The surface this nanobody covers on the tRNA-specific adenosine deaminase from Pseudomonadota is an exposed beta strand flanked by helices. The binder's CDR3 loop runs along the strand, pairing backbone with backbone, while CDR2 rests against a helix near the target's N terminus.

The target sequence: MGVDPLIDEKWMALAIEQAKQAQEVDEMPVGAILVQNNQLISSAHNQPISNNDPTAHAEIQLLRAAGKQLNNYRLSGTVLYVTLEPCAMCLGAIVHARISCVVFGAYDQKSGVCGSCIDLPNSQCFNHSINIQGGILANKCKELLQKFFKKKRKKTEK

The starting nanobody: EVQLLESGGGEVQPGGSLRLSCAASGFTISTNIMSWYRQAPGKQREWVSTIFKSGITDYAESVKGRFTISRDNAKNTLYLQMSSLRAEDTAVYYCAKVKGGVFVINNPNNFYWGQGTLVTVKP

The predicted pose of the binder on its target:
């Protein structure tokens, strides 16, 4: 659970800005922001195609950059904002990083593990509890994805 | 090439105001994340404020309510309006542009930097 809906919407709007950056380079438009003490720490967007790296999701890149900068893989007391419900890989990384709270935008029916496909945080598979909230600016997050996949369908039909 | 040129620094009395400017060339300010940083004598460079592509702004707690970041897209120029200035605001102020799609606010290698402009708040 985030702290304040207005604050959560501000940070999600910035994650959306990162998602739009991904779209500009033909990546699936997912963006993420890491916040500590109500201050931006790190930002990233989805880049698996650009980096030839199947793990280069917005969350993974953000966690790697923050961990390296802070010389600490534990990012306790931080809130991660991401425009799309985390997949299994990213949730695992988030748990290992000791993220205190995840706030996400759109639900991902295909790959989301925070209440869509499965609810891993509540499965009691982890020895670290994490607060997760979805649906923040969900419609804006969904619209970006829909536009991206609509464009992709048009390219493949040619 | 990316170039950033700060101006508008000077001496000011406590409680006074200044407006800093950063003229940019080699890129468009409005399509980039832009920041102001400052470095007081003998201290590390610290983040002051950021303006995002959308126009959303964020500020360090020490300057909230006193400083306003803005831009003029037609002039390709970034501004920092400073008011209610205090002695602790004395520093060289730097304009900064984020380099890539992944950045950490306190990593200087994530930014292109200007040369800075000195602001002195008299005791």
């Amino acid at each position: 659970m985030g702290v304040d809906p207005l604050i959560d919407e501000k940070w999600m709007a910035l994650a959306i800005e990162q998602a739009k950056q991904a779209q500009e380079v033909d990546e699936m438009p997912v963006g993420a922001i890491l916040v500590q003490n109500n201050q931006l720490i790190s930002s990233a967007h989805n880049q698996p195609i650009s980096n030839n790296d199947p793990t280069a999701h917005a969350e993974i890149q953000l966690l790697r950059a923050a961990g390296k900068q802070l010389n600490n893989y534990r990012l306790s007391g931080t809130v991660l904002y991401v425009t799309l419900e985390p997949c299994a890989m990213c949730l695992g990384a988030i748990v290992h990083a000791r993220i205190s709270c995840v706030v996400f935008g759109a639900y991902d029916q295909k790959s989301g593990v925070c209440g869509s496909c499965i609810d891993l945080p509540n499965s009691q598979c982890f020895n670290h509890s994490i607060n997760i909230q979805g649906g923040i600016l969900a419609n804006k997050c969904k619209e970006l994805l829909q536009k991206f996949f609509k464009k992709k369908r048009k390219k493949t039909e040619k | 090439e990316v170039q950033l040129l700060e101006s508008g620094g000077g001496e000011v009395q406590p409680g006074g105001s200044l407006r800093l400017s950063c003229a940019a060339s080699g890129f468009t300010i409005s399509t980039n994340i832009m920041s102001w940083y400052r470095q007081a004598p003998g201290k590390q460079r610290e983040w002051v404020s950021t303006i995002f592509k959308s126009g959303i702004t964020d500020y360090a707690e020490s300057v909230k309510g006193r400083f306003t970041i803005s831009r003029d897209n037609a002039k390709n120029t970034l501004y920092l309006q400073m008011s209610s200035l205090r002695a602790e605001d004395t520093a060289v102020y730097y304009c900064a542009k984020v380099k890539g799609g992944v950045f950490v606010i306190n990593n200087p290698n994530n930014f292109y930097w200007g040369q800075g402009t000195l602001v002195t708040v008299k005791p």

Residues are numbered sequentially along each chain, with no antibody numbering scheme. All structures and outcomes here are computed, and none has been confirmed by experiment. Each variant is built on the current lead, the best design up to that point, and ranked against it.

In CDR3, the binder's Val102 rests against the target's Ala44 and Gln61. Which way does affinity move with p.Val102Ile?

Prediction: Downward. The variant has no reliable bound arrangement, and valine stays. Isoleucine is only one carbon larger, so room at this spot may be limited.

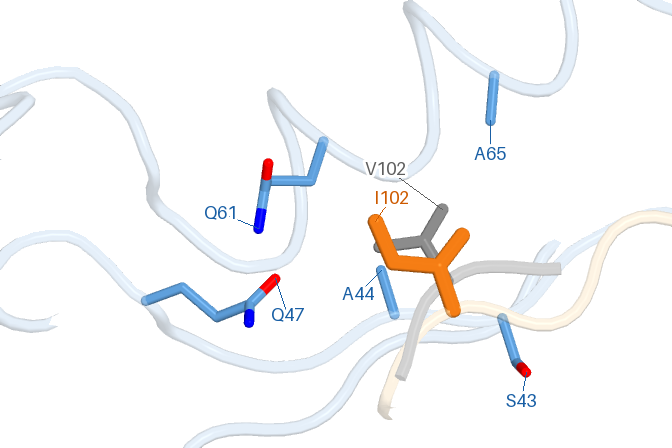
The p.Val102Ile site, with the old side chain in gray, the new one in orange, and target residues including Ala44, Gln47 and Gln61 in blue. Only one of the repeated predictions is pictured each time, with dashes for its possible hydrogen bonds; some don't hold up in repeat predictions, and the text doesn't count them.

The binder's Asn107, also in CDR3, lies against the target's Gln69 and hydrogen bonds to it. Which binds more tightly, the p.Asn107Asp variant or the current lead?

Prediction: The current lead. The variant cannot be placed on the target with confidence. Aspartate keeps asparagine's shape but gains a charge and cannot donate a side-chain hydrogen bond, which may suit Gln69 less well.

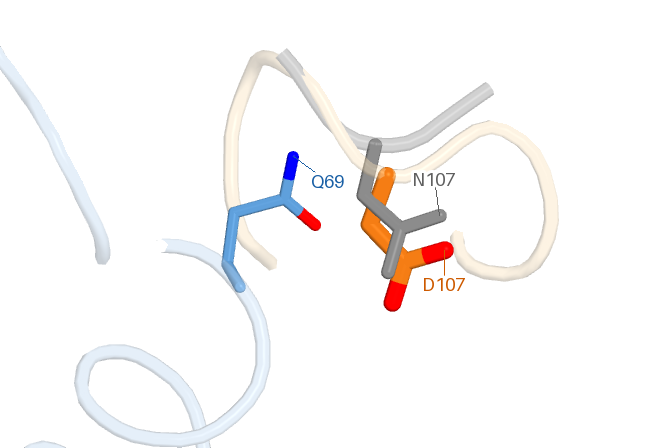
The p.Asn107Asp mutation beside the target's Gln69.

Over in CDR2, Phe52 presses on the target's Leu14, Glu17 and Leu40. Is p.Phe52Lys good or bad for binding?

Prediction: Bad. No dependable complex emerges. A flexible, charged side chain is probably a poor substitute for an aromatic ring covering leucines.

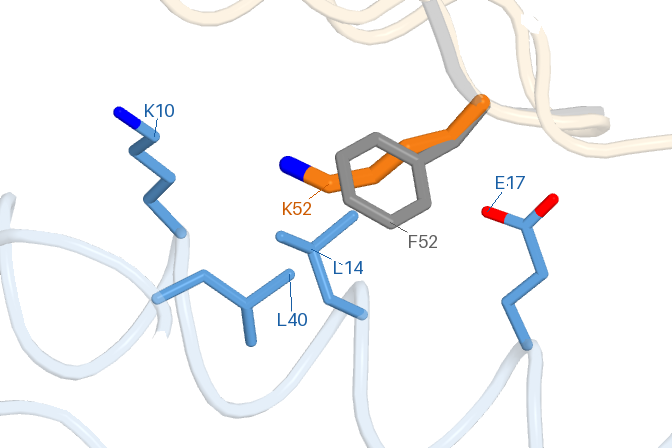
The p.Phe52Lys variant overlaid on the earlier design's pose, near the target's Leu14, Glu17 and Leu40.

Gly101 in CDR3 makes a backbone hydrogen bond to the target's Gln18. Should p.Gly101Pro go into an affinity-maturation round?

Prediction: Yes; it seems to boost binding, and it joins the current lead. Proline keeps the bond to Gln18 in this variant and adds packing against the target's His45 and Gln47. Its ring offers surface that glycine lacks, and may also stiffen the loop in a useful shape.

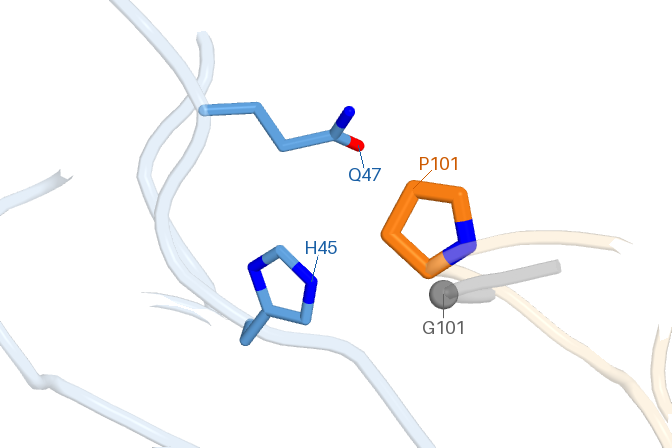
The p.Gly101Pro mutation with the target's His45 and Gln47.

Lys53 in CDR2 leans on the target's Glu17, makes a backbone hydrogen bond to it, and forms a salt bridge with Glu24. The binder's Asn107 meets the target's Gln69. Does combining p.Lys53Ser with p.Asn107Leu weaken binding?

Prediction: Yes, severely. The binder's position becomes uncertain, and neither mutation is kept. Serine cannot make the salt bridge and leucine's side chain cannot hydrogen bond, so either or both could be responsible.

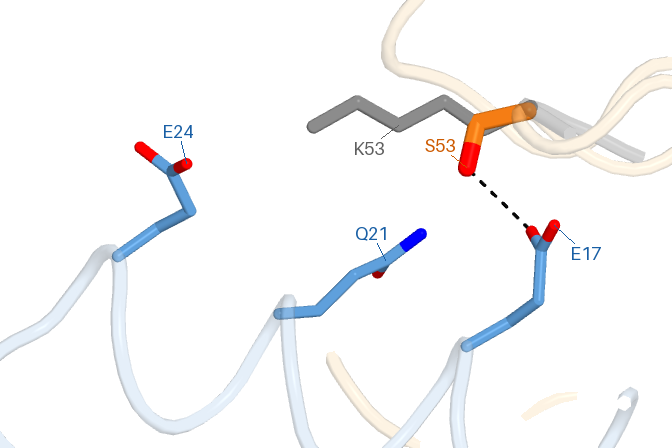
The p.Lys53Ser mutation near the target's Glu17, Gln21 and Glu24.

Thr31 in CDR1 has no consistent contact with the target, while Asn106 in CDR3 makes a backbone hydrogen bond to the target's Gln69. Where does affinity go with p.Thr31Pro plus p.Asn106Ile?

Prediction: It stays about where it is, and the current lead is unchanged. Pro31 just grazes the target's Gln21, and Ile106 keeps the backbone bond while settling against Gln69. A backbone bond needs no particular side chain, which may explain the tolerance.

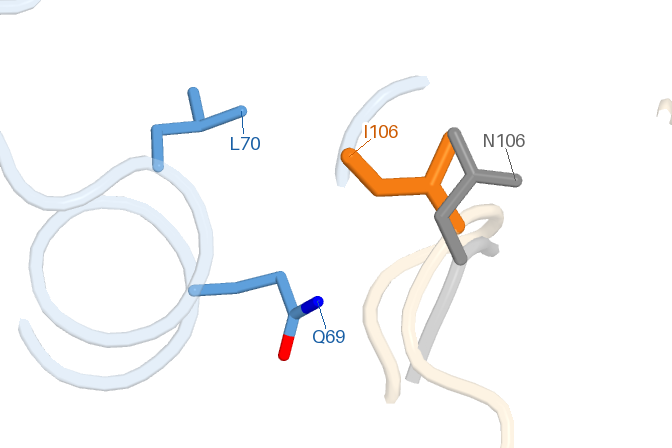
The p.Asn106Ile mutation beside the target's Gln69 and Leu70.

Back in CDR3, Val102 touches the target's Ala44 and Gln61. Compare p.Val102Thr with the current lead: which holds the target more tightly?

Prediction: The variant, which becomes the current lead with both Pro101 and Thr102. Threonine still touches Ala44, and trades the Gln61 contact for a hydrogen bond to the target's Gln47. It is about valine's size, so it likely gains a polar partner without the extra bulk of isoleucine.

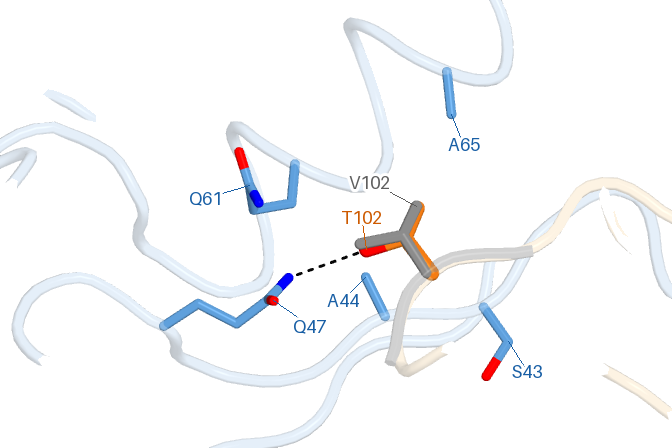
The p.Val102Thr mutation among the target's Ala44, Gln47 and Gln61.

The binder's Asn107 offers the target's Gln69 both packing and a hydrogen bond. Good or bad for binding: p.Asn107Ser?

Prediction: Very bad. The variant finds no convincing fit. Serine can hydrogen bond, but it may be too short to meet Gln69 as asparagine does.

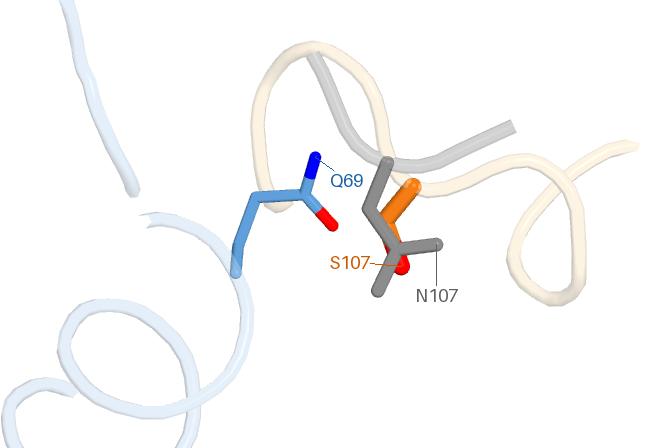
The p.Asn107Ser mutation and the target's Gln69.

At the same position, p.Asn107Met replaces the amide facing the target's Gln69 with a long, flexible side chain. Does it belong in a maturation round?

Prediction: No; it seems to undermine binding badly. There is no trustworthy complex to inspect, but nonpolar surface apparently cannot stand in for the compact polar group.

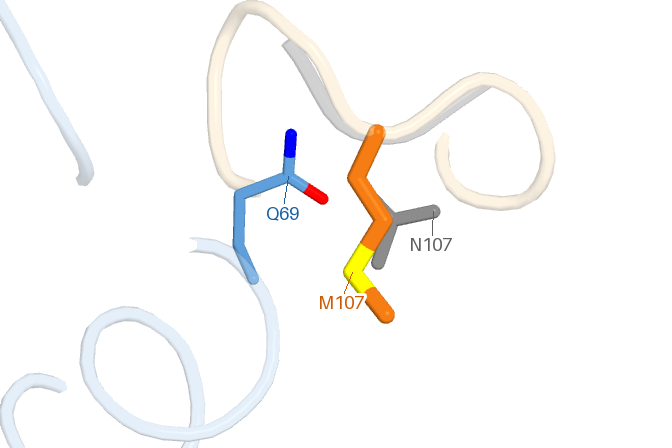
The p.Asn107Met mutation next to the target's Gln69.

Ser54 in CDR2 hydrogen bonds to the target's Glu17 through backbone and side chain. Phe103 in CDR3 lies on the target's Leu40 and Ser43, pairing with the latter's backbone. Do p.Ser54Asn and p.Phe103Thr together weaken binding?

Prediction: Yes, by a wide margin, leaving no clear binding mode. Asparagine may disturb the bonding to Glu17, and threonine would cover much less of the strand than a ring does. This pair cannot separate those effects.

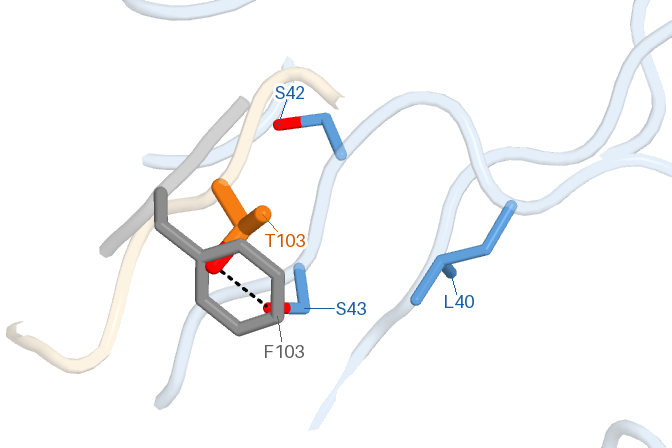
The p.Phe103Thr mutation with the target's Leu40, Ser42 and Ser43.

With p.Asn107Gln, the binder's amide that bonds to the target's Gln69 sits one carbon farther out. In which direction does affinity move?

Prediction: Sharply downward. The modelled complex is unreliable, and asparagine stays. Since the chemical group is unchanged, reach and geometry seem to matter here along with polarity.

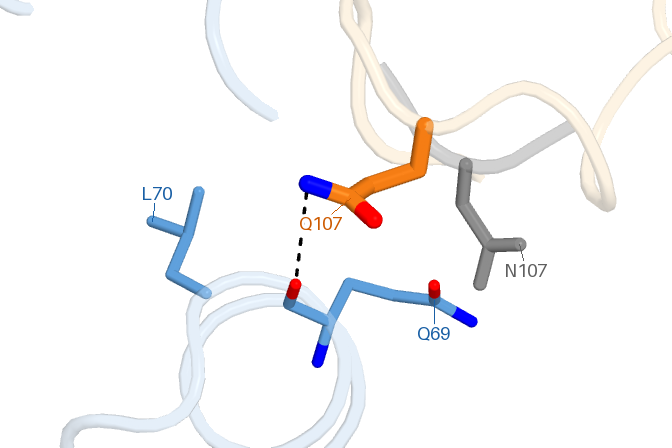
The p.Asn107Gln mutation near the target's Gln69 and Leu70.

Ile105 in CDR3 sits against the target's Leu40 and pairs with the backbone of Ile41. Which binds more tightly, p.Ile105Val or the current lead?

Prediction: Neither; they look equivalent, so isoleucine is retained. Valine preserves these interactions, although the binder's framework residue Trp47 loses touch with the target's Gln39. A slightly smaller branched side chain appears sufficient.

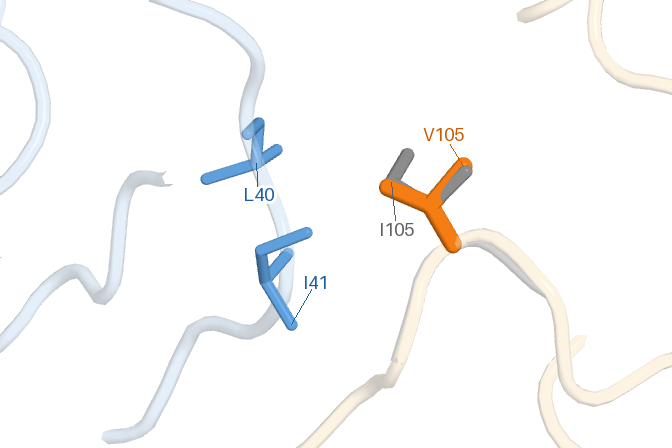
The p.Ile105Val mutation beside the target's Leu40 and Ile41.

With p.Ile105Gly, the binder residue that meets the target's Leu40 and Ile41 becomes the smallest amino acid. Is that good or bad for binding?

Prediction: Bad, and markedly so. The binder has no well-defined seat on the target. Isoleucine and valine both favor extended strands and can cover Leu40, whereas glycine removes that packing and probably loosens the backbone pairing.

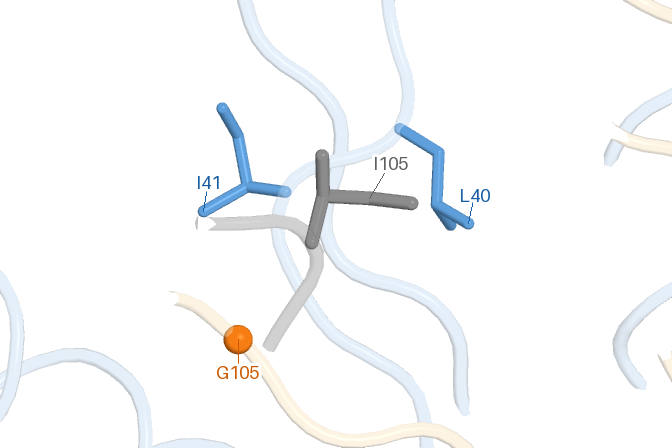
The p.Ile105Gly variant superimposed on the earlier design's pose, with the target's Leu40 and Ile41.

Asp58 in CDR2 forms a salt bridge with the target's Lys10, and Asn107 in CDR3 bonds to the target's Gln69. Should p.Asp58Leu and p.Asn107Asp go forward together?

Prediction: Yes; binding seems to improve, and both enter the current lead. Leu58 nestles against the target's Trp11, Leu14 and Leu40, while Asp107 touches Gln69 without the hydrogen bond. Among nearby shifts, the binder's Lys53 picks up the target's Gln21, and its Phe52 leaves Leu40.

The new hydrophobic packing is a plausible source of the gain, given that p.Asn107Asp alone ranks below the starting design. The background differs, however, and p.Asp58Leu is not tested alone.

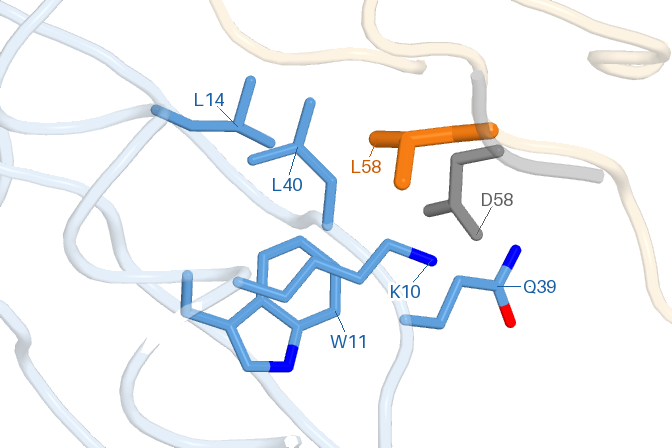
The p.Asp58Leu mutation among the target's Lys10, Trp11, Leu14 and Leu40.

The binder's Leu58 now covers the target's Trp11, Leu14 and Leu40, and its Ile105 contacts Leu40 and Ile41. Does p.Leu58Asp with p.Ile105Val weaken binding?

Prediction: Yes, it does. Asp58 regains the salt bridge to the target's Lys10 but gives up the hydrophobic patch. Val105 keeps Leu40 and the backbone pairing while losing its packing on Ile41, and the binder's Lys53 loses its bridge to the target's Glu24. Because p.Ile105Val looks neutral in an earlier background, position 58 is the likelier cause.

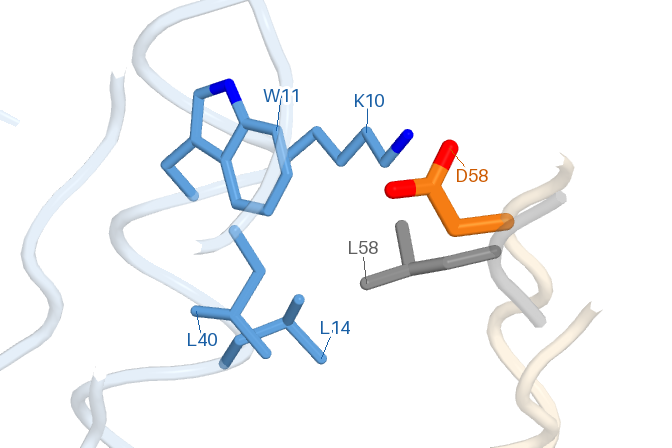
The p.Leu58Asp mutation with the target's Lys10, Trp11, Leu14 and Leu40.

Thr102 in CDR3 touches the target's Ala44 and hydrogen bonds to Gln47. Which way does p.Thr102Val move affinity?

Prediction: Far downward. Valine returns to the target's Ala44 and Gln61, and the Gln47 bond is gone. Threonine is thus favored in both directions of this swap, good evidence that its hydroxyl matters.

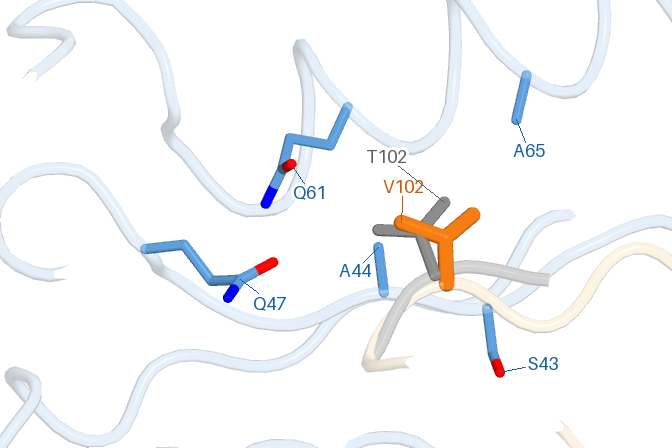
The p.Thr102Val mutation near the target's Ala44, Gln47 and Gln61.

In the current lead, Phe52 of CDR2 rests on the target's Leu14 and Glu17. Which binds more tightly, that design or the p.Phe52Arg variant?

Prediction: The current lead, by a long way. The variant's placement is unresolved. Arginine could in principle pair with Glu17, but as with lysine, positive charge seems unable to replace the ring's packing.

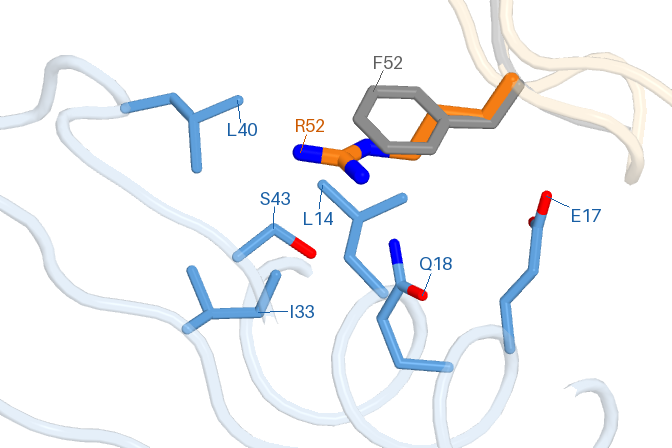
The p.Phe52Arg variant overlaid on the earlier design's pose, with target residues including Leu14, Glu17 and Leu40.

The binder's Leu58 lies on the target's Trp11, Leu14 and Leu40, and its Asp107 lies on the target's Gln69. Good or bad for binding: p.Leu58Gly with p.Asp107Leu?

Prediction: Very bad, with no credible bound structure. Glycine would leave the hydrophobic patch uncovered, and leucine puts nonpolar bulk where a short polar group seems preferred. Either could contribute, and neither is kept.

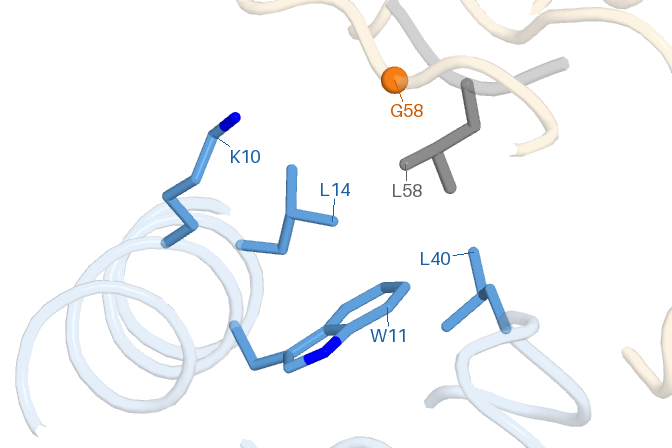
The p.Leu58Gly mutation beside the target's Lys10, Trp11, Leu14 and Leu40.

The best design overall carries p.Asp58Leu, p.Gly101Pro, p.Val102Thr and p.Asn107Asp. It ranks far above the start, with a confidently predicted interface.

Its sequence: EVQLLESGGGEVQPGGSLRLSCAASGFTISTNIMSWYRQAPGKQREWVSTIFKSGITLYAESVKGRFTISRDNAKNTLYLQMSSLRAEDTAVYYCAKVKGPTFVINDPNNFYWGQGTLVTVKP

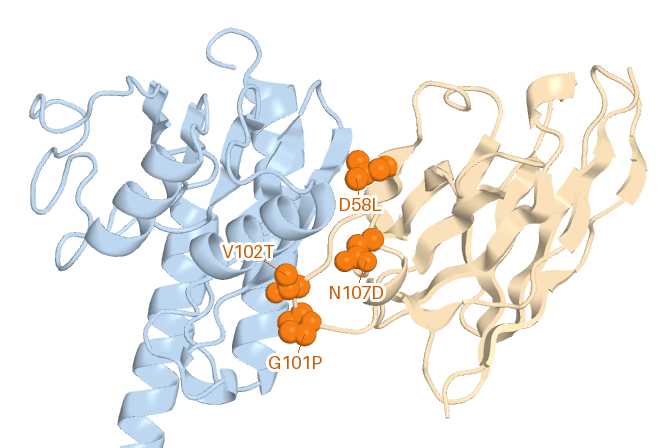
The whole final complex, with the target in pale blue, the binder in pale orange, and side chains that differ from the start as orange spheres.

So what does this target want? The predictions favor a CDR3 that pairs with the backbone of the target's Ile41 and Ser43 and covers the area with hydrophobic side chains. The binder's Phe103 and a branched residue at 105, isoleucine or valine, lie over the target's Leu40, while its Val104, never varied here, touches the target's Ser42, Ala65 and Gln69. Near the target's Gln47, the preferred binder residues are proline at 101 and a small, hydrogen-bonding threonine at 102. At 107, asparagine beats every single substitution tried, and aspartate comes out ahead only alongside Leu58.

In CDR2, the predictions favor an aromatic ring at 52 and leucine at 58, both against the hydrophobic patch around the target's Leu14. The binder's Lys53 and Ser54 supply polar partners for the acidic stretch at the target's Glu17 and Glu24, though neither is tested alone. The choices predicted to cost binding are positive charge at 52, extra bulk or a missing hydroxyl at 102, glycine at 105, and side chains longer or shorter than asparagine at 107.